# Editing a helical minibinder against a bacterial transferase

The target is a transferase from an Intrasporangiaceae bacterium, or possibly one domain of it.

Target sequence: MPRKKYVEIEADDGTLHTYAYHPNGDGLVERGATVDASSRIAPGAYVDRGARVARSVRIGEGAWIDEDAVIGDGAVIGSAAHIGRGAVVGTRAVIGPRVKVGAGAKVVAGSTIESDAFVPAGRVAREGQLTRPKAA

Starting binder, 91 residues: MSDKIEELKIKIDLLVKRLIYRSEDEEEDEELEELEEKIDELMASDSKREMRKKAAIINEMLNSIKLDKSIIKLIKKYLKELVEELDKEEQ

Co-folded model of the target and the binder:
Amino acid sequence: MPRKKYVEIEADDGTLHTYAYHPNGDGLVERGATVDASSRIAPGAYVDRGARVARSVRIGEGAWIDEDAVIGDGAVIGSAAHIGRGAVVGTRAVIGPRVKVGAGAKVVAGSTIESDAFVPAGRVAREGQLTRPKAA
Amino acid sequence: MSDKIEELKIKIDLLVKRLIYRSEDEEEDEELEELEEKIDELMASDSKREMRKKAAIINEMLNSIKLDKSIIKLIKKYLKELVEELDKEEQ
């Protein structure tokens, strides 16, 4: 007799978002997202529809993988980080805690992004290159 | 504790994240940072007394926030349901 395995959220536009618990780590994965079984999604983390999480990824507590984001093999996503819509985190990249990766931004494979950093939307970030907001 | 309480906390957490990241103000906002902190405290609470207290604080903080009214209304709805559920289990 299974317990309830999903959570439904109604958005303000009436859209229904349905999340299921991921077996490896108990984080929440929305219907329409793809998460490899080898990847760990910690409690309190969310993976939204359209996102793709590859193999051997670790996603920390409270992290948010937004819609259509792509997380490459072996990447590490720190606690409370936000990976914005359509952003790409390269293979084995390490995203520190509370990092905000803007929509469509790209983190180069193997890069380490320090905690609390902000990667502006659409920009490319790599190791040793801390991004400051480039508004305009 | 109960599946319903945990589900409501998750709904509130997700909606607050959407409220914060739909803000047209992309600068750091001390008020929104404090809201985020209070949500984290609610999510970590194991005590019904603390959950009720945090829910009341969050509800008050939302009164002064002039962002997406539709999301705020939903958050307040789920906060009310959370408090109602806590009251049931307290008895």
């Amino acid at each position: 007799m299974p317990r309830k395995k999903y959570v439904e959220i109604e958005a303000d536009d009436g859209t229904l978002h349905t999340y299921a618990y991921h077996p490896n780590g108990d984080g929440l994965v929305e219907r329409g997202a793809t998460v490899d079984a080898s990847s760990r999604i910690a409690p309190g983390a969310y993976v939204d529809r359209g996102a793709r999480v590859a193999r051997s990824v670790r996603i920390g507590e409270g992290a948010w993988i937004d819609e259509d984001a792509v997380i490459g093999d072996g990447a590490v996503i720190g606690s409370a980080a936000h990976i914005g819509r359509g952003a790409v985190v390269g293979t084995r990249a390490v995203i520190g805690p509370r990092v905000k990766v803007g929509a469509g931004a790209k983190v180069v494979a193997g890069s380490t992004i320090e905690s609390d950093a902000f990667v502006p939307a659409g920009r490319v970030a790599r190791e040793g290159q801390l991004t400051r907001p480039k508004a305009a | 504790m109960s599946d319903k309480i945990e589900e409501l906390k998750i709904k509130i957490d997700l909606l607050v994240k959407r409220l914060i990241y739909r803000s047209e103000d992309e600068e750091e906002d001390e008020e929104l940072e404090e809201l985020e902190e209070k949500i984290d405290e609610l999510m970590a609470s194991d005590s019904k007394r603390e959950m009720r207290k945090k829910a009341a604080i969050i509800n008050e903080m939302l009164n002064s926030i002039k962002l997406d009214k539709s999301i705020i209304k939903l958050i307040k709805k789920y906060l009310k349901e959370l408090v109602e559920e806590l009251d049931k289990e307290e008895q």

The site spans strands and loops, where the target's V7, I9, Y19, L28, Y46 and W64 offer nonpolar surface among charged residues such as K4, D12 and D48. The binder meets it mainly through helix 1. Every structure and outcome here is computed rather than measured. Edits always name binder residues.

## K17H, R18Y and R22N

Does the starting design gain or lose affinity with K17H, R18Y and R22N? It loses predicted affinity, and no reliable pose emerges. Binder K17 lay against target Y46 and W64, while R18 paired with target D48. Losing that charge pair may matter, though three edits share the blame.

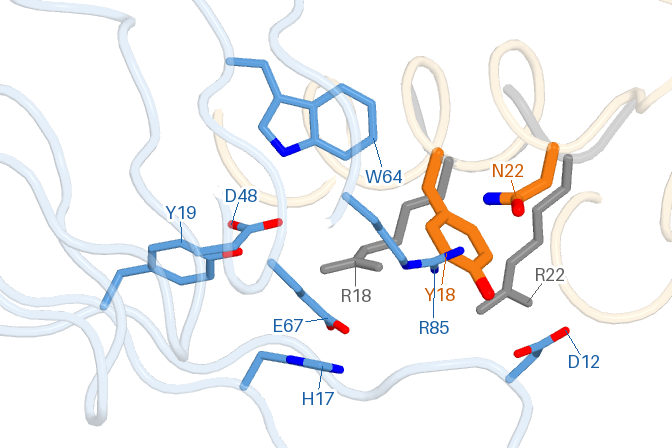
R18Y and R22N overlaid on the earlier pose near target H17, D48 and R85, with old side chains gray, new ones orange and target residues blue. These views use one predicted model apiece and draw its polar contacts as dashes; some don't hold up in repeat predictions, and the text doesn't count them.

## L14K, I39L and S70K

How does L14K with I39L and S70K compare with the start? It comes out ahead in predicted affinity, and all three edits carry forward. On helix 1, lysine keeps leucine's contacts with target I9, Y19 and Y46, adding contact with W64, a hydrogen bond to Y19 and a salt bridge to D48.

Lysine's hydrocarbon stem and charged tip plausibly suit this mixed surface. Binder position 39 stays off the target and 70 only grazes it, so L14K is the likeliest contributor, although it is not isolated.

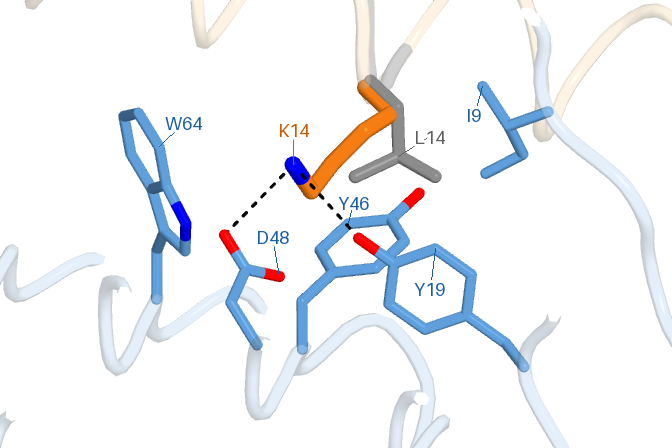
L14K among target I9, Y19, Y46, D48 and W64.

## E6F, R18L and K77E

Would E6F, R18L and K77E raise or lower binding relative to the best design so far? Lower it sharply, the prediction says, leaving no dependable pose. Only binder R18 had steady contacts, by now bridging target D48 and D66 and resting on W64. Leucine cannot pair with those acids.

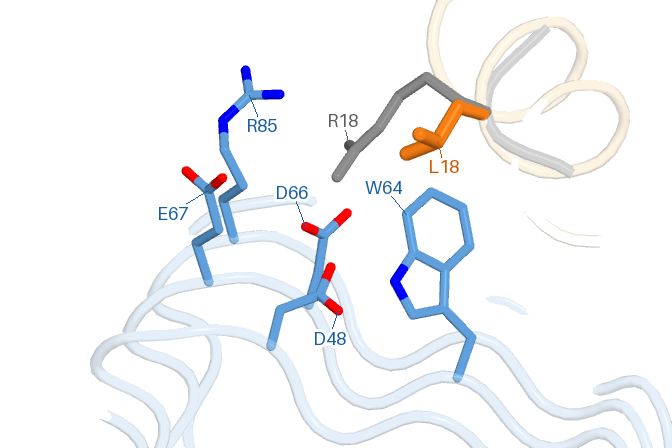
R18L overlaid on the earlier pose near target D48, W64 and D66.

## K14N and I71S

Is binding worse with K14N and I71S? Yes, it is predicted to be far worse, with the pose uncertain. Asparagine is short and neutral, probably a poor replacement for lysine beside target D48. On helix 4, serine also offers less surface than the isoleucine that touched target D12.

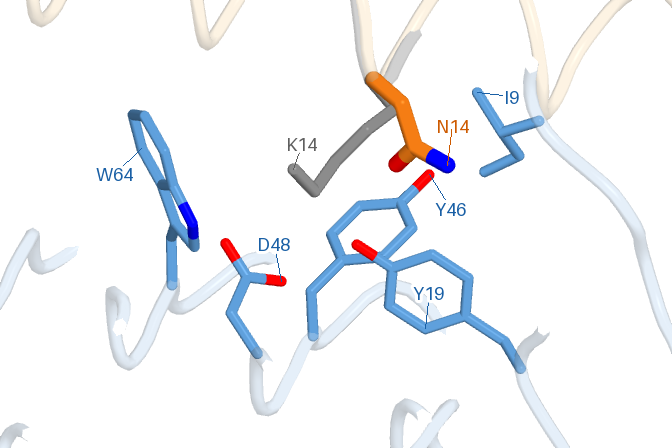
K14N overlaid on the earlier pose near target Y19, D48 and W64.

## D3N and E6S

Is the binder improved by D3N and E6S? In the prediction, yes, and both carry forward. Binder D3 only brushed target K4, whereas N3 hydrogen bonds to the target's P2 backbone and touches its R3. Binder K17 also gains a hydrogen bond to the backbone of target G62. Position 6 makes no steady contact, but both edits remove negative charge, and their effects cannot be separated.

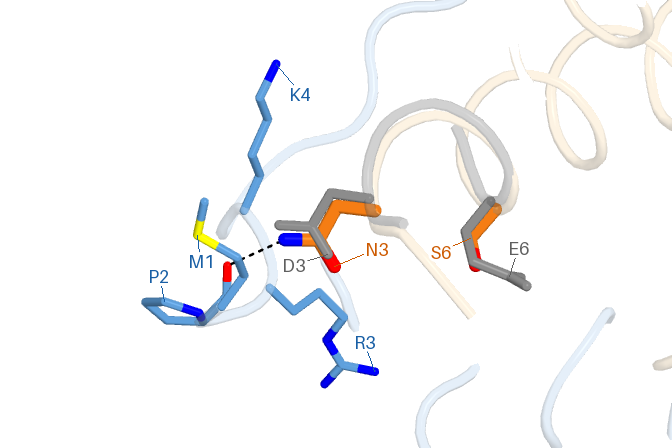
D3N and E6S beside target M1, P2, R3 and K4.

## E28D, E33D and M51I

Do E28D, E33D and M51I gain or lose affinity? Neither: predicted affinity is about the same, and they are not kept. These positions, in a loop and helices 2 and 3, have no steady target contact before or after.

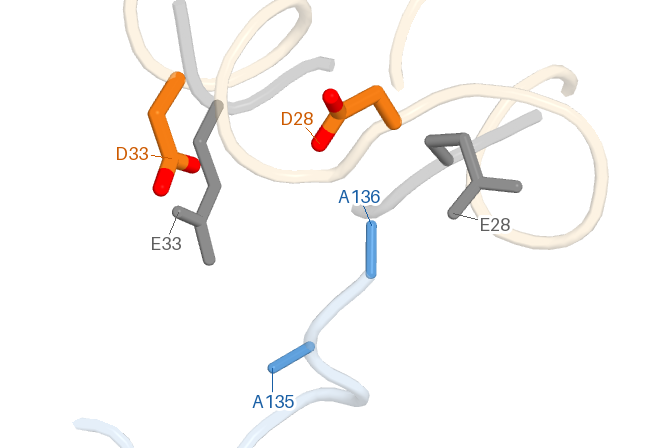
E33D and E28D with target A135 and A136.

## K14Y, K70R and K77N

How does K14Y with K70R and K77N measure up to the best design so far? Its modelled affinity falls short. Tyrosine lies against target I9, A11, Y19 and Y46 but gives up the D48 salt bridge and W64 contact. A new hydrogen bond from binder R70 to the target's D12 backbone apparently cannot compensate.

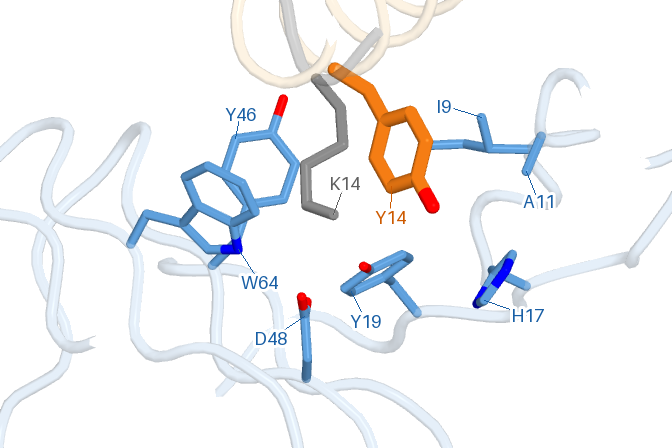
K14Y among target I9, A11, Y19, Y46 and D48.

## R18Y and E33K

Should we expect R18Y and E33K to raise or lower binding? To lower it greatly, and the modelled pose changes. Position 18 leaves target D48, D66 and W64 for target Y21, L28, P43 and G44, while position 33 stays out of contact. Arginine's salt bridges may help hold the helix in place.

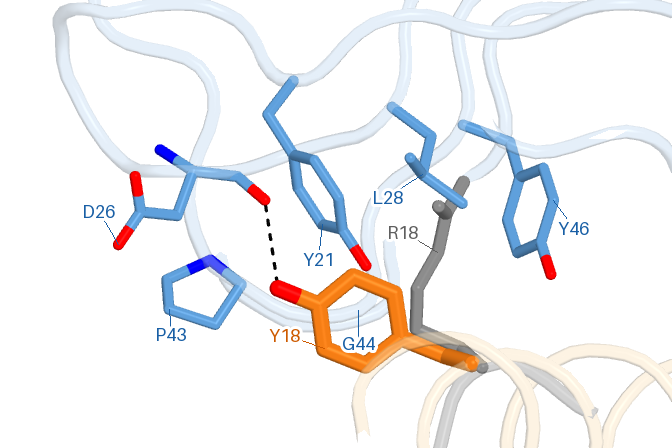
R18Y near target Y21, L28, P43 and G44, with the old binder overlaid on the new pose.

## K14H, Y21S and E27S

Does the binder do worse with K14H, Y21S and E27S? Yes, predicted binding is much weaker. Histidine keeps the hydrogen bond to target Y19 but, being mostly neutral, loses the D48 salt bridge, a plausible cause. Binder S21 still touches target W64 and H82, and loop position 27 has no steady partner.

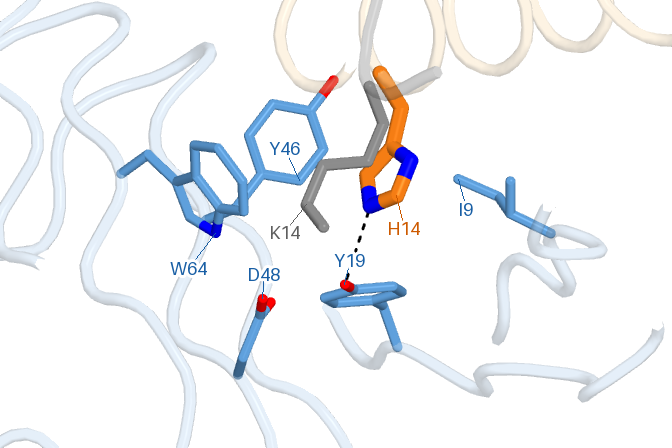
K14H among target Y19, Y46 and D48.

## K14L and Y21A

Do K14L and Y21A improve the design? It appears not, since modelled binding worsens. Leucine covers target I9, Y19 and Y46 but cannot make lysine's polar bonds, suggesting that nonpolar contact is only part of the job. Binder A21 keeps target W64 and loses H82.

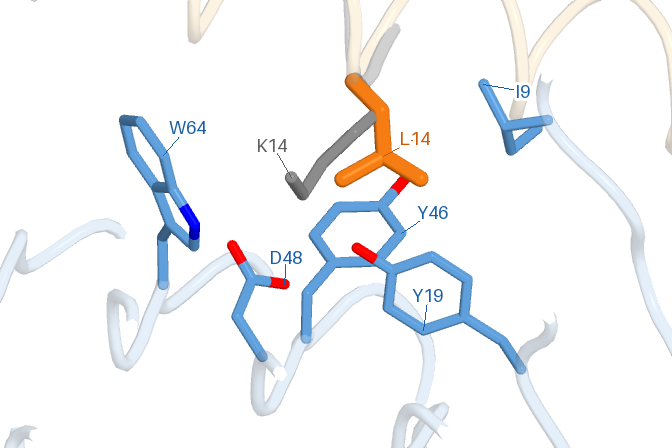
K14L among target I9, Y19, Y46 and D48.

## L15Y, E33A and E36P

Is affinity gained or lost with L15Y, E33A and E36P? Much is lost in the prediction, and no pose is trustworthy. Binder L15 touched target I9, and E36 paired with target K100. Tyrosine may crowd the first contact, while proline removes the charge and could disrupt helix 2.

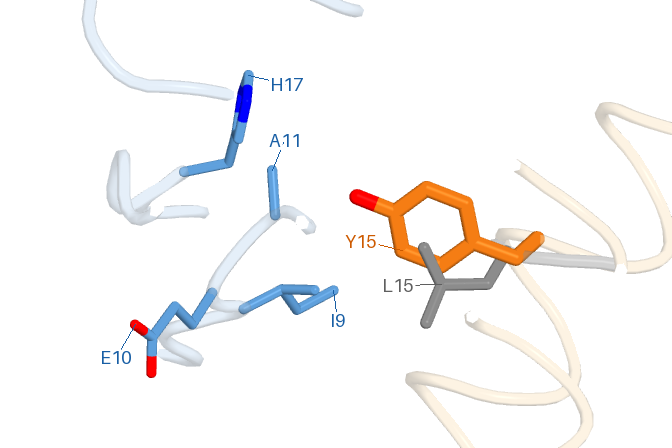
L15Y near target I9, E10, A11 and H17.

## R18K, Y21S and E34I

Where do R18K, Y21S and E34I leave us against the best design so far? Far behind in computed affinity, with the placement unresolved. Lysine preserves the charge, but perhaps cannot span target D48 and D66 as arginine's broad tip does. The other two edits may also contribute.

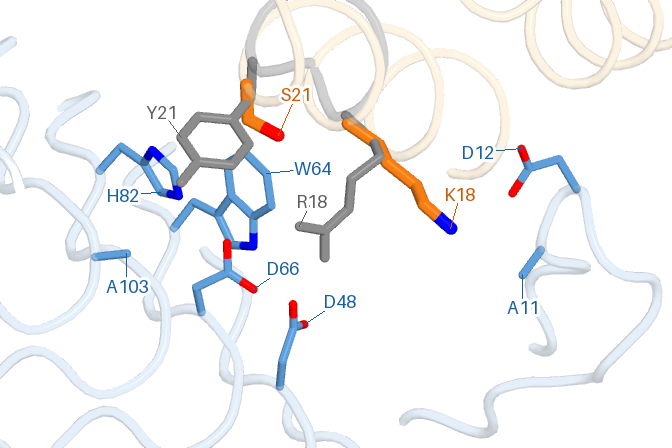
R18K and Y21S overlaid on the earlier pose near target D48, W64, D66 and H82.

## E33D, K70Y and Y78F

Would E33D, K70Y and Y78F strengthen or weaken binding? They are predicted to weaken it severely, and no convincing pose remains. On helix 4, K70 and Y78 only skimmed target D12 and E10 respectively, and binder E33 had no steady partner. The contacts do not explain this loss.

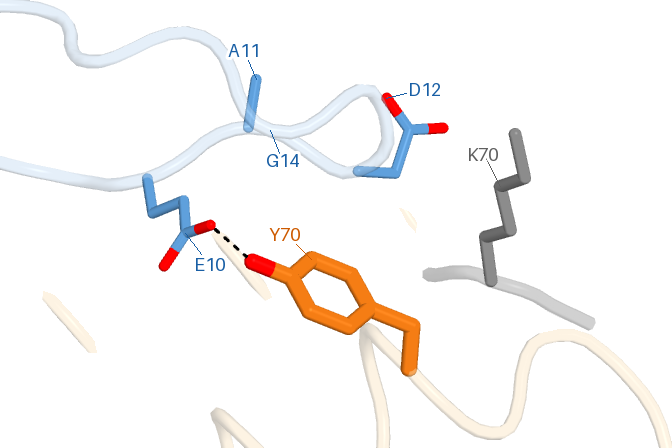
K70Y near target E10, A11 and D12.

## K14L, R22K and D29E

Is the variant with K14L, R22K and D29E a poorer binder? Yes, by a wide predicted margin. Position 22 keeps its salt bridge to target D12, and 29 stays off the interface. Suspicion falls on leucine, which again forfeits the polar bonds to target Y19 and D48.

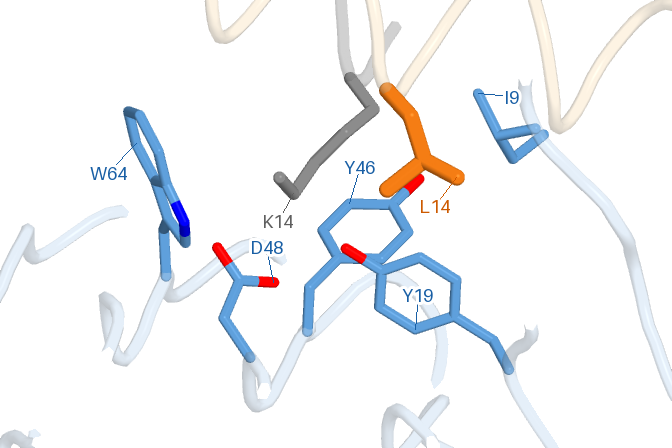
K14L beside target Y19, D48 and W64.

## R18M, E24V and L74A

Do R18M, E24V and L74A help? Apparently not, as computed binding drops steeply. Methionine still rests on target W64 but loses both salt bridges, suggesting that arginine supplies more than bulk. On helix 4, alanine also gives up contact with target E10.

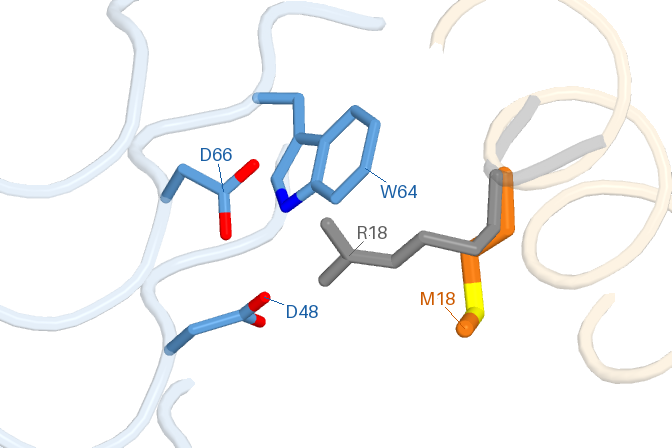
R18M beside target D48, W64 and D66.

## Y21S, K70Q and I71L

Does the binder gain or lose affinity with Y21S, K70Q and I71L? It gains predicted affinity, and all three carry forward. Serine keeps target W64 but loses H82, while binder Q70 grazes target D12 and L71 rests against it, as their predecessors did. These contacts leave the gain unexplained. Notice that Y21S also appears in two losing steps: a group's outcome is no verdict on each member.

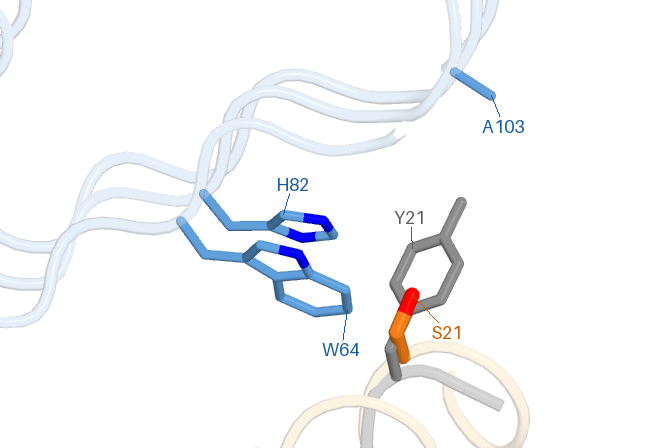
Y21S near target W64, H82 and A103.

## L19F, E28D and K76V

How does L19F with E28D and K76V compare with this new best design so far? It trails in predicted affinity. None of these positions steadily touches the target before or after, so the contacts offer no reason.

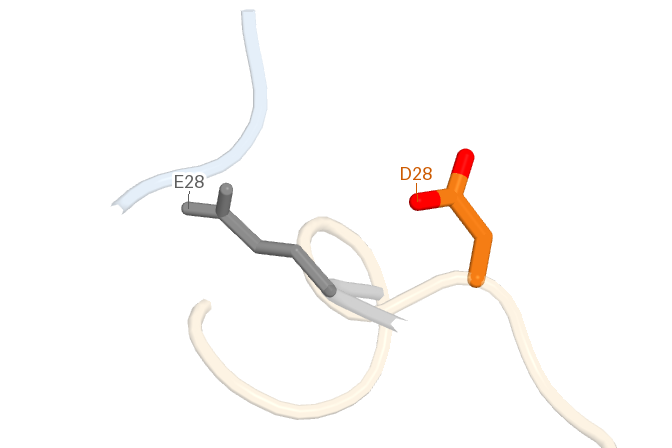
E28D, with the old binder overlaid on the new pose and no target residue close enough to draw.

## K11N and R18M

Would K11N and R18M move binding up or down? Far down, by prediction, with no reliable pose. Binder K11 only brushed target E8 and I9, so removing arginine's bridges to target D48 and D66 seems the likelier cause.

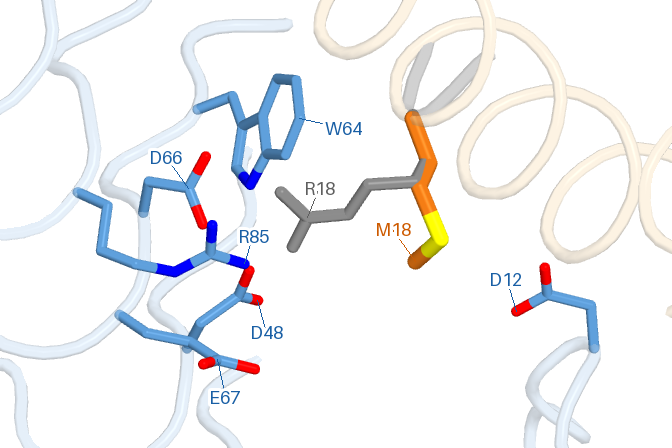
R18M overlaid on the earlier pose near target D48, W64 and D66.

## K14Y, E24D and L71K

Is binding worse with K14Y, E24D and L71K? Yes, far worse as modelled. Tyrosine hydrogen bonds to target H17 and abandons D48. Binder R18 loses its bridge to target D66, and binder R22 its bridge to target D12. Binder K71 now pairs with D12, but that seems too little to make up the difference.

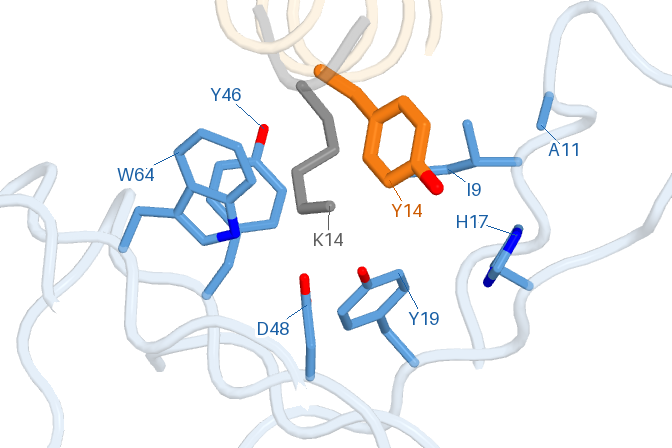
K14Y among target I9, H17, Y19 and D48.

## What this target wants

The best design overall comes from the step with Y21S, K70Q and I71L, and also carries D3N, E6S, L14K and I39L. It is predicted to bind far better than the start, with a confidently modelled interface.

Final sequence: MSNKISELKIKIDKLVKRLISRSEDEEEDEELEELEEKLDELMASDSKREMRKKAAIINEMLNSIKLDKQLIKLIKKYLKELVEELDKEEQ

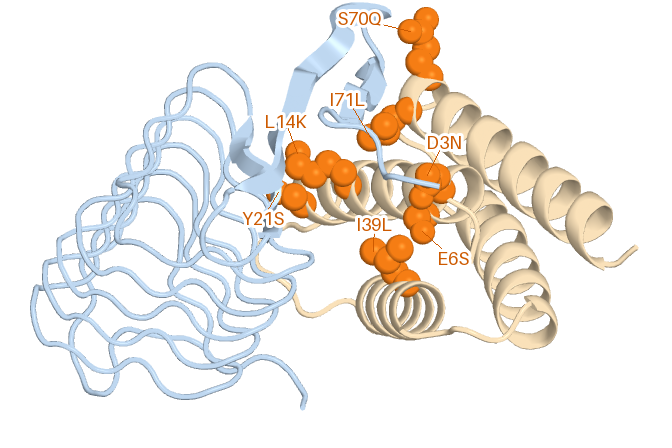
The final complex, with the target pale blue, the binder pale orange and side chains that differ from the start as orange spheres.

The predictions favor an interface carried by helix 1, with two long, positive side chains at its center. Lysine at 14 lies across target I9, Y46 and W64 while bonding to Y19 and D48. Arginine at 18 rests on target W64 and bridges D48 and D66. Every variant replacing either fares worse, although each includes other edits.

Around them, the favored design sets nonpolar I10 against target V7, L28 and Y46, and L15 against target I9. Binder N3, D13 and K17 supply hydrogen bonds, while E7, R22 and E36 pair with target K4, D12 and K100 respectively. A small serine suffices at binder position 21.

The predictions discourage neutral or aromatic replacements at 14 and 18, and even lysine at 18. They also suggest caution with extra bulk at 15, proline in helix 2, and the assumption that residues outside the interface can be changed freely.